The target is a phage tail assembly protein from Sutterellaceae, or possibly one domain of it. Its site is a largely hydrophobic helical surface, flanked by a loop with several charged residues and a proline-rich stretch near the C-terminus.

Target sequence: MKPVEVILKTPVTYKGTTFEKLSFRVPILADVKALKMMGDEKTNAEAFDHVMQYAQRLCTTIEPAAFGQVTVEDSMAIAKAITPLFGVPPVGEND

Starting design, a 65-residue minibinder: DVTMKEAREMVLADEKYGAEFNRKVSEARARLVEAGASEEDQELVASTYKFMLTFVLYNDLPAEQ

Structure prediction before any mutation:
């Protein structure tokens, strides 16, 4: 599985730079272990927050602090884009 | 606001989305086995994928009419 890119409908400006596209690396096992504490009792809203923590961890374009400026619409697109990365074990190199 | 248990139940109850969920989870599990992951790591990765997939599919379900 290759890294994914998400084109933002609303570009993010962070520390003077405008980002129109975010890149997310393929997760490794350590990424999964770092955030693996999600139970079925969590709400949909809590799940969204948790999924976005994965996005922040995998993002190679902007820092986690900048994710507060990503719109809900773009955040849902990110969630949909990164989810398949978790269904495939790390294989090959980025590219 | 629903729990992820309720969300999974609603996804599985939908004929189309439930079939998609089951197929995608099955394919992901097979890939983990092929990659030689330990049983512990397979369960961890599969559980994480199921959680994320549940979230995505639940939030894509058609609104109740």
């Amino acid at each position: 599985m290759k890294p994914v890119e998400v084109i933002l409908k609303t570009p993010v400006t962070y520390k003077g730079t405008t980002f129109e596209k975010l890149s997310f690396r393929v997760p490794i096992l350590a990424d999964v272990k770092a955030l693996k504490m999600m139970g079925d009792e969590k709400t949909n809203a809590e799940a969204f927050d948790h999924v976005m923590q994965y996005a922040q961890r995998l993002c190679t374009t902007i820092e986690p602090a900048a994710f507060g400026q990503v719109t809900v619409e773009d955040s849902m697109a990110i969630a949909k884009a990164i989810t398949p990365l978790f269904g495939v074990p790390p294989v090959g190199e980025n590219d | 606001d629903v729990t992820m248990k309720e969300a999974r139940e609603m996804v599985l109850a939908d004929e189309k989305y439930g079939a998609e969920f089951n197929r995608k989870v099955s394919e992901a599990r097979a890939r983990l086995v092929e990659a030689g992951a330990s049983e512990e790591d397979q369960e961890l990765v599969a559980s994480t994928y199921k959680f994320m997939l549940t979230f995505v599919l639940y939030n894509d379900l058609p609104a109740e009419q």

The binder lays its third helix across the site, with its N-terminus beside the charged loop and its second helix beside the prolines. All structures and binding outcomes here are computer predictions, not measurements. Each variant is made by editing the running best binder and is then compared with it.

What is the call on Tyr49Lys with Leu53Ile: keep, cut or indifferent?

Prediction: Cut; modelled binding worsens greatly. In the binder's third helix, Tyr49 rests against target Thr83, Phe86 and Gly87, whereas lysine offers only a hydrogen bond to the Phe86 backbone. Binder position 53 also shifts from target Thr83 to Val88. Lost packing is a plausible cause, though the edits cannot be judged separately.

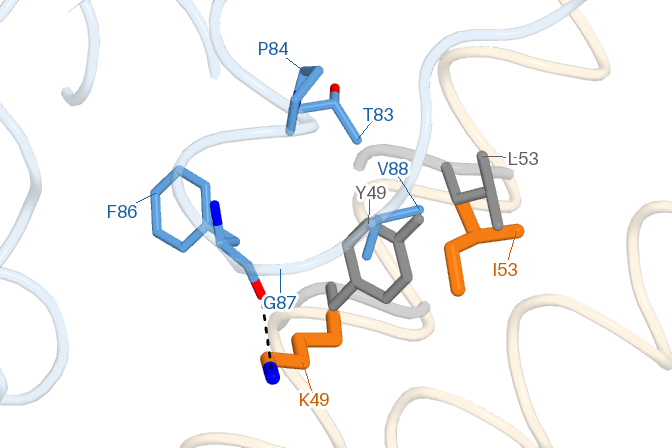
Tyr49Lys and Leu53Ile, with old side chains gray and new ones orange, beside target Thr83, Phe86, Gly87 and Val88 in blue. Throughout, dashed lines are the polar contacts of just the one model drawn; the text follows the consensus of the predictions, so the two can differ.

Say we build in Arg31Ala, Ala37Phe and Tyr58Phe. Gain, loss or no real change?

Prediction: A gain in computed binding, and all three edits carry forward. Binder Ala37, in a loop, has no steady target contact, but phenylalanine reaches target Leu29, Pro89 and Pro90. Binder positions 31 and 58 still touch target Pro89 and Asn44, respectively. Aromatic rings sit well against proline and leucine, which may explain the gain, although no edit is tested alone.

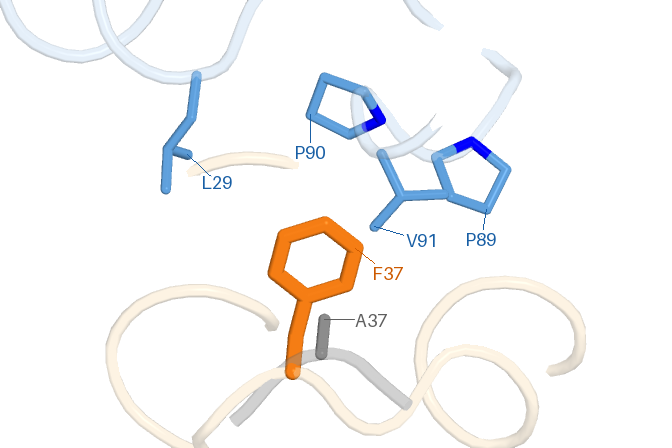
Ala37Phe with target Leu29, Pro89, Pro90 and Val91.

Should I worry about binding with Ala35Leu, Tyr49Phe and Phe51Asn?

Prediction: Yes, binding is expected to worsen. Binder Phe51 lies among target Met37, Met38, Ala47 and His50. Asparagine keeps only Met38 of these, while hydrogen bonding to its backbone and to target Asp40. Binder Phe49 retains the tyrosine's contacts, and binder Leu35 adds target Val91. The new polar bonds may be poor compensation for a ring.

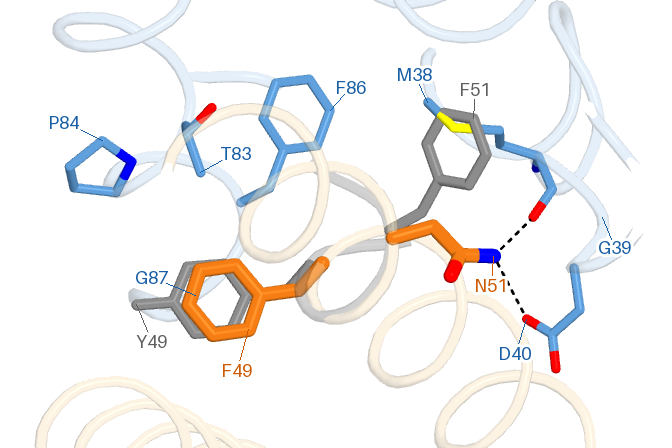
Phe51Asn and Tyr49Phe with target Met38, Asp40, Thr83, Phe86 and Gly87.

Does the variant with Met10Lys and Tyr17Phe bind worse than the running best?

Prediction: No, it is modelled as about equivalent, and the edits are not kept. These positions, in the binder's first and second helices, make no lasting contact with the target before or after, which fits the flat result.

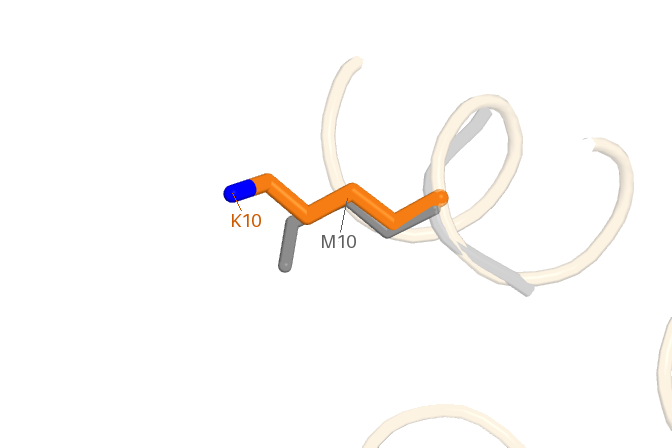
Met10Lys, with no target residue near enough to be drawn.

Keep, cut or indifferent on Thr3Tyr with Val45Tyr?

Prediction: Cut; computed binding worsens. Near the binder's N-terminus, Tyr3 keeps target Glu41 and adds Thr43. In the third helix, binder Tyr45 keeps target Pro90, adds Val32 and Phe86, and hydrogen bonds to the target backbone at Leu85 and Val88. These added contacts do not explain the decline.

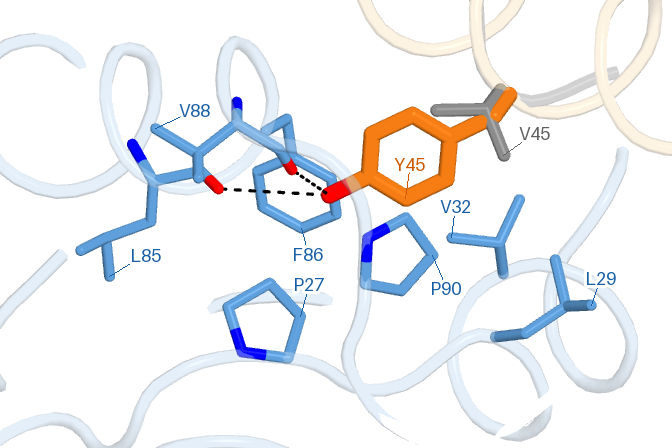
Val45Tyr with target Val32, Leu85, Phe86, Val88 and Pro90.

Suppose the binder takes Tyr49Ser, Met52Ile and Asp60Trp. Does binding gain, lose or hold?

Prediction: A large loss in modelled binding. Binder Ser49 replaces the ring's packing with a hydrogen bond to the backbone of target Phe86, and binder Ile52 no longer reaches target Ile82. Binder Trp60 touches target Met76 and Lys80 but cannot form the aspartate's salt bridge to that lysine. The second helix also loses contacts with target Gly87 and Pro89, so several causes are possible.

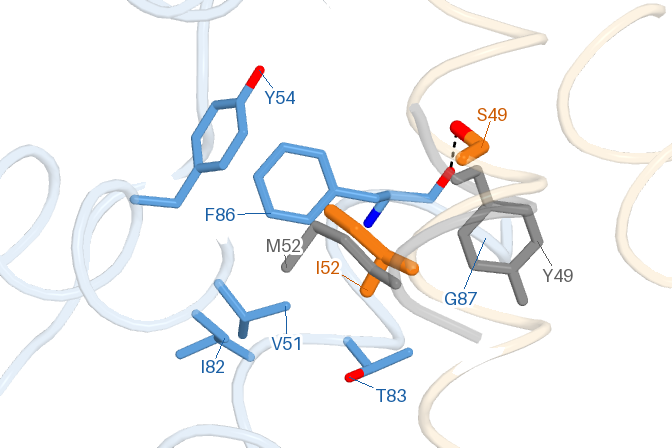
Met52Ile and Tyr49Ser with target Ile82, Thr83, Phe86 and Gly87.

Are Ala31Ile and Leu32Trp any cause for concern?

Prediction: Yes, binding is predicted to weaken. Both positions, in the binder's second helix, stay against target Pro89, and the tryptophan adds packing and a backbone hydrogen bond at target Gly87. The contacts give no clear reason; extra bulk may simply fit poorly beside this loop.

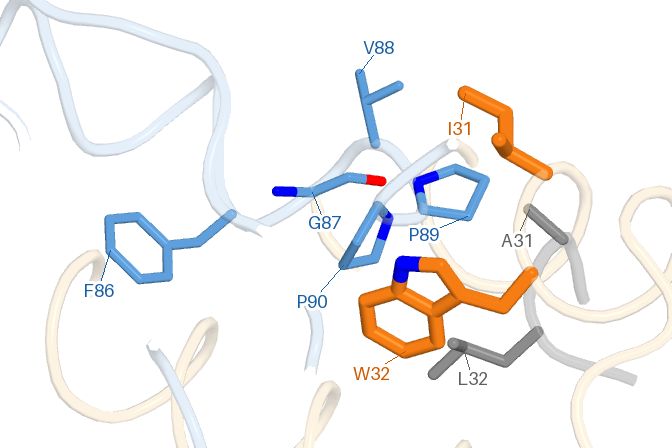
Leu32Trp and Ala31Ile with target Gly87, Val88 and Pro89.

Is the variant with Thr48Phe and Tyr49Leu a weaker binder than the running best?

Prediction: Yes, it is computed to be weaker. The phenylalanine keeps the threonine's contacts with target Val32, Tyr54 and Phe86 and extends to target Leu35 and Met37. However, binder Leu49 loses target Thr83, and binder Phe51 moves from target His50 to Val51 and Tyr54. The larger side chain may disturb how its neighbours sit.

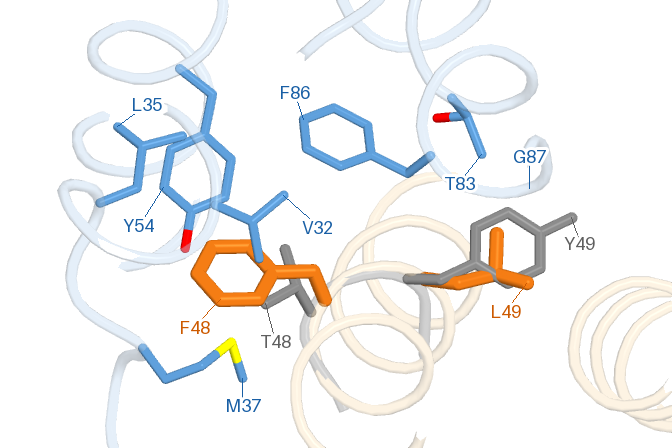
Thr48Phe and Tyr49Leu with target Val32, Leu35, Met37, Tyr54 and Phe86.

How would you call Lys5His with Leu44Glu: keep, cut or indifferent?

Prediction: Indifferent; expected binding is about flat, and the running best stays. Binder position 5 still touches target Asp40 and bonds to it backbone to backbone, which needs no particular side chain. Binder Glu44 loses target Val32 but remains against Lys33, whose opposite charge may offset the loss.

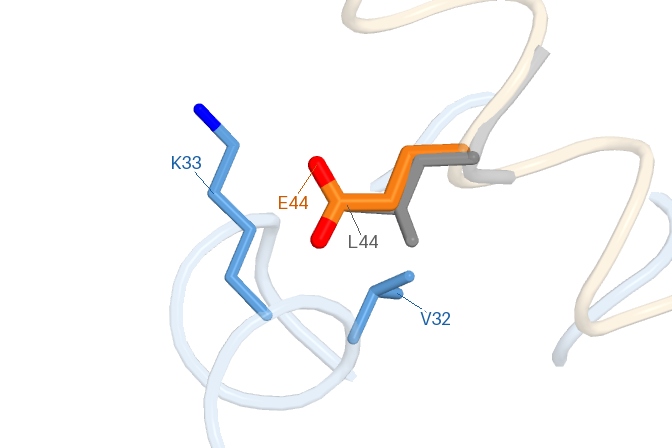
Leu44Glu with target Val32 and Lys33.

Say we introduce Arg8Gln, Leu32Phe and Tyr49Gln. Gain, loss or little difference?

Prediction: A loss in predicted binding. Neutral glutamine at binder position 8 gives up the salt bridge to target Asp40, and binder Gln49 loses target Thr83. Binder Phe32 spreads across target Gly87, Val88 and Pro89, apparently without making up the difference.

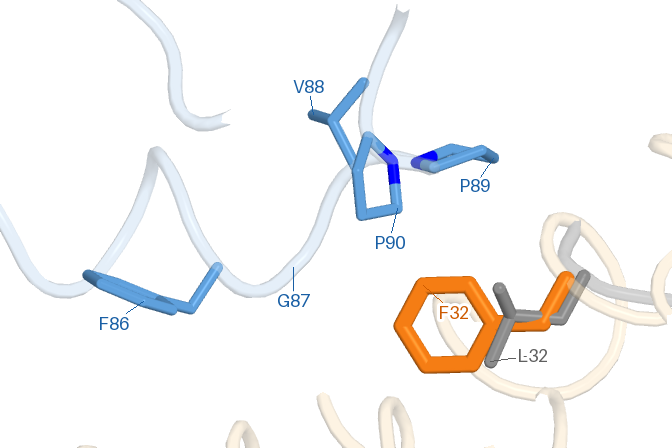
Leu32Phe with target Gly87, Val88 and Pro89.

Need I worry about Met4Leu together with Phe37Thr?

Prediction: Yes, modelled binding declines. Binder Leu4 preserves the backbone hydrogen bonds to target Asp40 and Lys42, with some repacking nearby. Binder Thr37 loses the ring's contacts with target Leu29, Pro89 and Pro90 and only grazes Glu93. Together with the earlier gain, this suggests that the patch favors a large nonpolar partner.

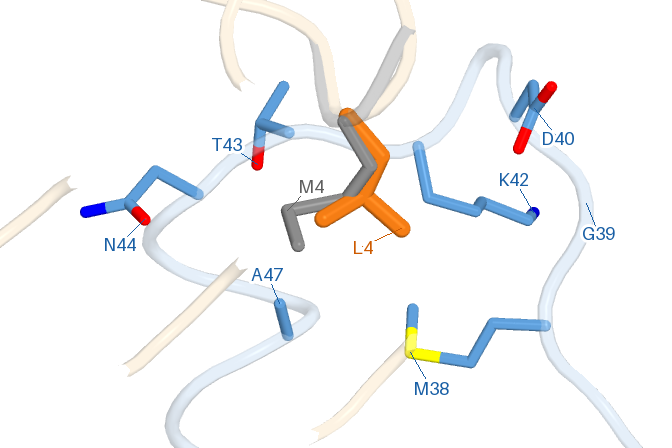
Met4Leu with target Asp40, Lys42, Thr43 and Ala47.

Would Met52Tyr and Val56Thr leave the binder worse than the running best?

Prediction: Yes, far worse in computed binding. Binder Tyr52 hydrogen bonds to target His50 and touches Val51 and Tyr54, but leaves Ile82. Binder Thr56 hydrogen bonds to target Thr83 but leaves Ala79. Binder Thr48, Phe51 and Phe55 also lose some packing, suggesting that added bulk and hydroxyl groups suit this hydrophobic centre poorly.

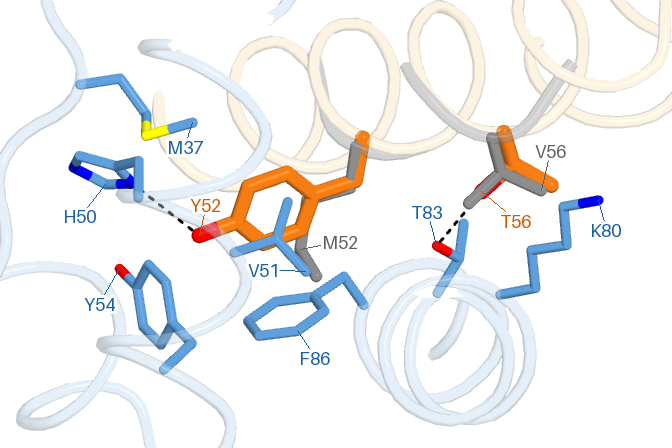
Met52Tyr and Val56Thr with target His50, Val51, Tyr54, Lys80 and Thr83.

What is the call on Asn59Met with Pro62Ile: keep, cut or indifferent?

Prediction: Keep; modelled binding improves greatly, and both edits join the running best. Binder Met59 gives up a hydrogen bond to target Asn44 and stays against Met76, a nonpolar neighbour that may suit it better. Binder position 62 has no steady target contact either way, but removing proline could stabilize the end of the third helix. Both ideas are inferences: the contacts do not explain the gain, and binder Met4 and Phe55 even lose some.

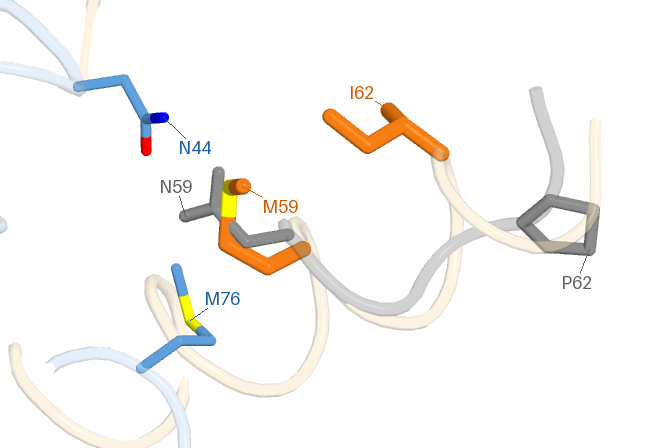
Asn59Met and Pro62Ile with target Asn44 and Met76.

Suppose we make Tyr49Trp and Phe51Leu. Gain, loss or no real change?

Prediction: A loss in expected binding. Binder Trp49 keeps the tyrosine's partners and adds target Pro84, but binder Ala28 and Leu53 lose touch with target Gly87 and Thr83, respectively. Binder Leu51 holds target Met38 while losing Ala47 and His50, so hydrophobicity without the ring's reach may be insufficient.

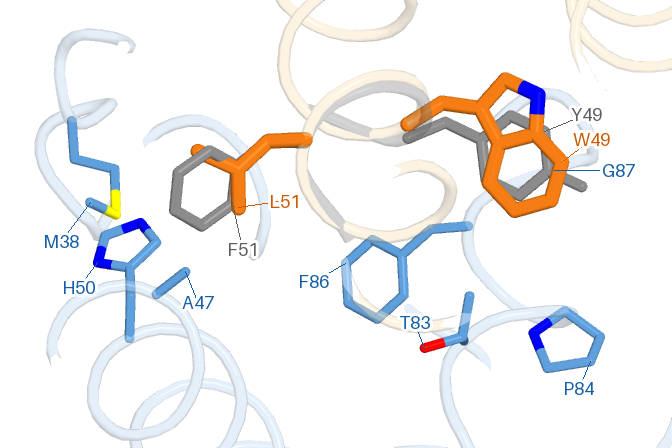
Tyr49Trp and Phe51Leu with target Met38, Ala47, His50, Pro84 and Phe86.

Should Ala28Gly, Phe51His and Phe55Ile concern me?

Prediction: Yes, binding is predicted to worsen. Binder Gly28 only brushes target Gly87, and binder His51 trades the phenylalanine's packing for a hydrogen bond to target Asp40. Binder Ile55 keeps target Phe48 and gains Ala47, but loses Asn44 and Met76. Reduced nonpolar coverage at these positions may be responsible.

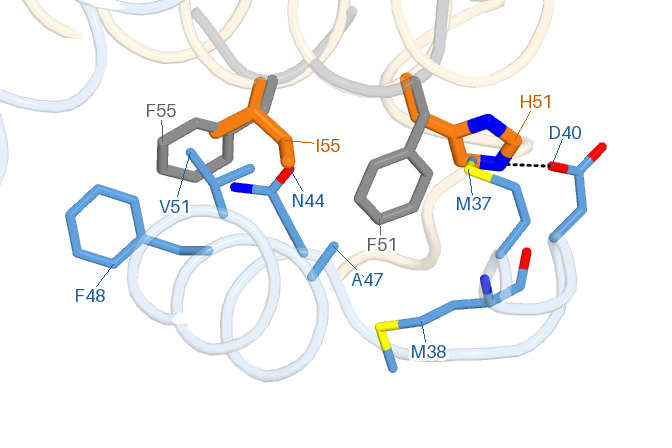
Phe55Ile and Phe51His with target Met38, Asp40, Asn44, Ala47 and Phe48.

Is the variant with Tyr49Arg and Phe55Tyr worse at binding than the running best?

Prediction: Yes, it is modelled as much worse. Binder Arg49 hydrogen bonds to the backbone of target Phe86 but loses Thr83, while binder Tyr55 retains only target Phe48. The second helix also sheds contacts with target Gly87 and Pro89. More polar side chains may unsettle the fit in both regions.

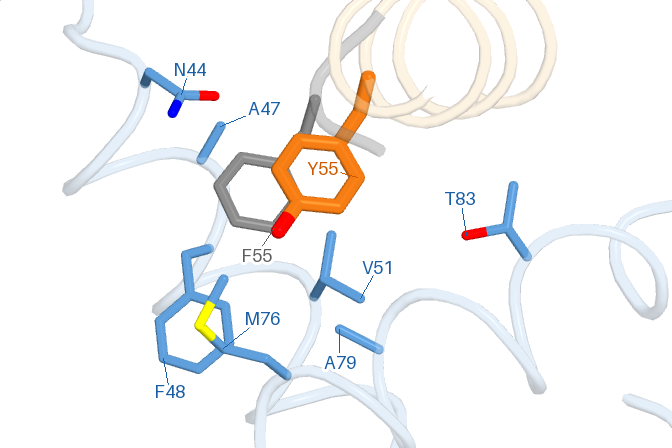
Phe55Tyr with target Asn44, Phe48 and Met76.

Keep, cut or indifferent on Met4Glu with Tyr49Val?

Prediction: Cut; computed binding falls sharply. Binder Glu4 keeps its backbone bonds but loses target Ala47 and places a negative charge near target Asp40, which may repel it. Binder Val49 falls short of target Thr83, and binder Ala31 and Ala35 part from target Pro89. Either edit could contribute.

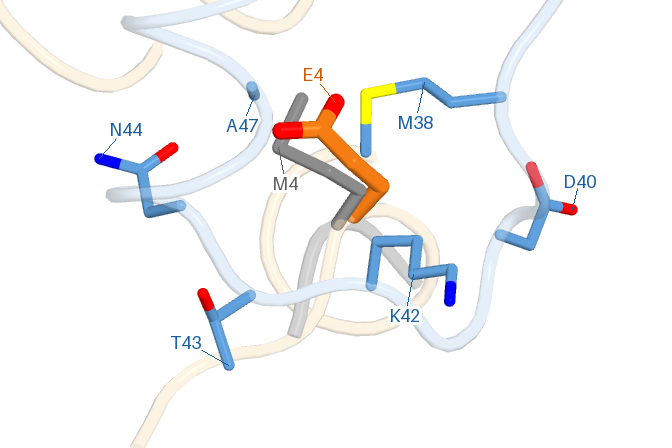
Met4Glu with target Asp40, Lys42 and Ala47.

Which design comes out best overall?

It combines Arg31Ala, Ala37Phe, Tyr58Phe, Asn59Met and Pro62Ile. Its predicted binding is far better than that of the starting design, and its interface is modelled with confidence.

Final sequence: DVTMKEAREMVLADEKYGAEFNRKVSEARAALVEAGFSEEDQELVASTYKFMLTFVLFMDLIAEQ

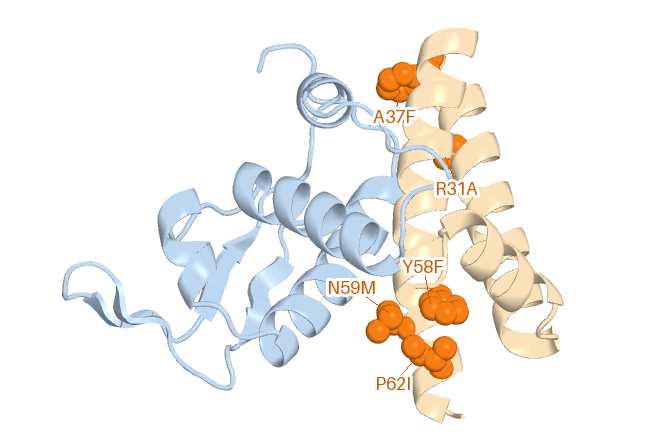
The final complex, with the target pale blue, the binder pale orange and side chains that differ from the start as orange spheres.

What does this target want from a binder?

The predictions favor a mostly nonpolar face on the third helix, though the edits come in groups and each position's role is inferred. That face has aromatic rings at binder Tyr49 (against target Thr83, Phe86 and Gly87), binder Phe51 (target Met38, Ala47 and His50) and binder Phe55 (target Asn44, Phe48 and Met76). Between them sit the binder's compact Thr48 and Val56 and its flexible Met52. Predicted gains accompany a ring at binder position 37, facing target Leu29 and the prolines, and methionine at 59, beside target Met76, together with isoleucine replacing binder Pro62.

Around the edges, the favored design keeps backbone hydrogen bonds from its N-terminus to target Asp40, Lys42 and Asn44, a nonpolar Met4, and salt bridges from binder Arg8, Asp41 and Asp60 to target Asp40, Lys33 and Lys80, respectively.

The predictions disfavor every variant that replaces binder Tyr49, Phe51 or Phe55, as well as those adding bulk at binder positions 32, 45, 48 or 52. They also argue against trading central packing for hydrogen bonds, or assuming that more contacts mean a better design.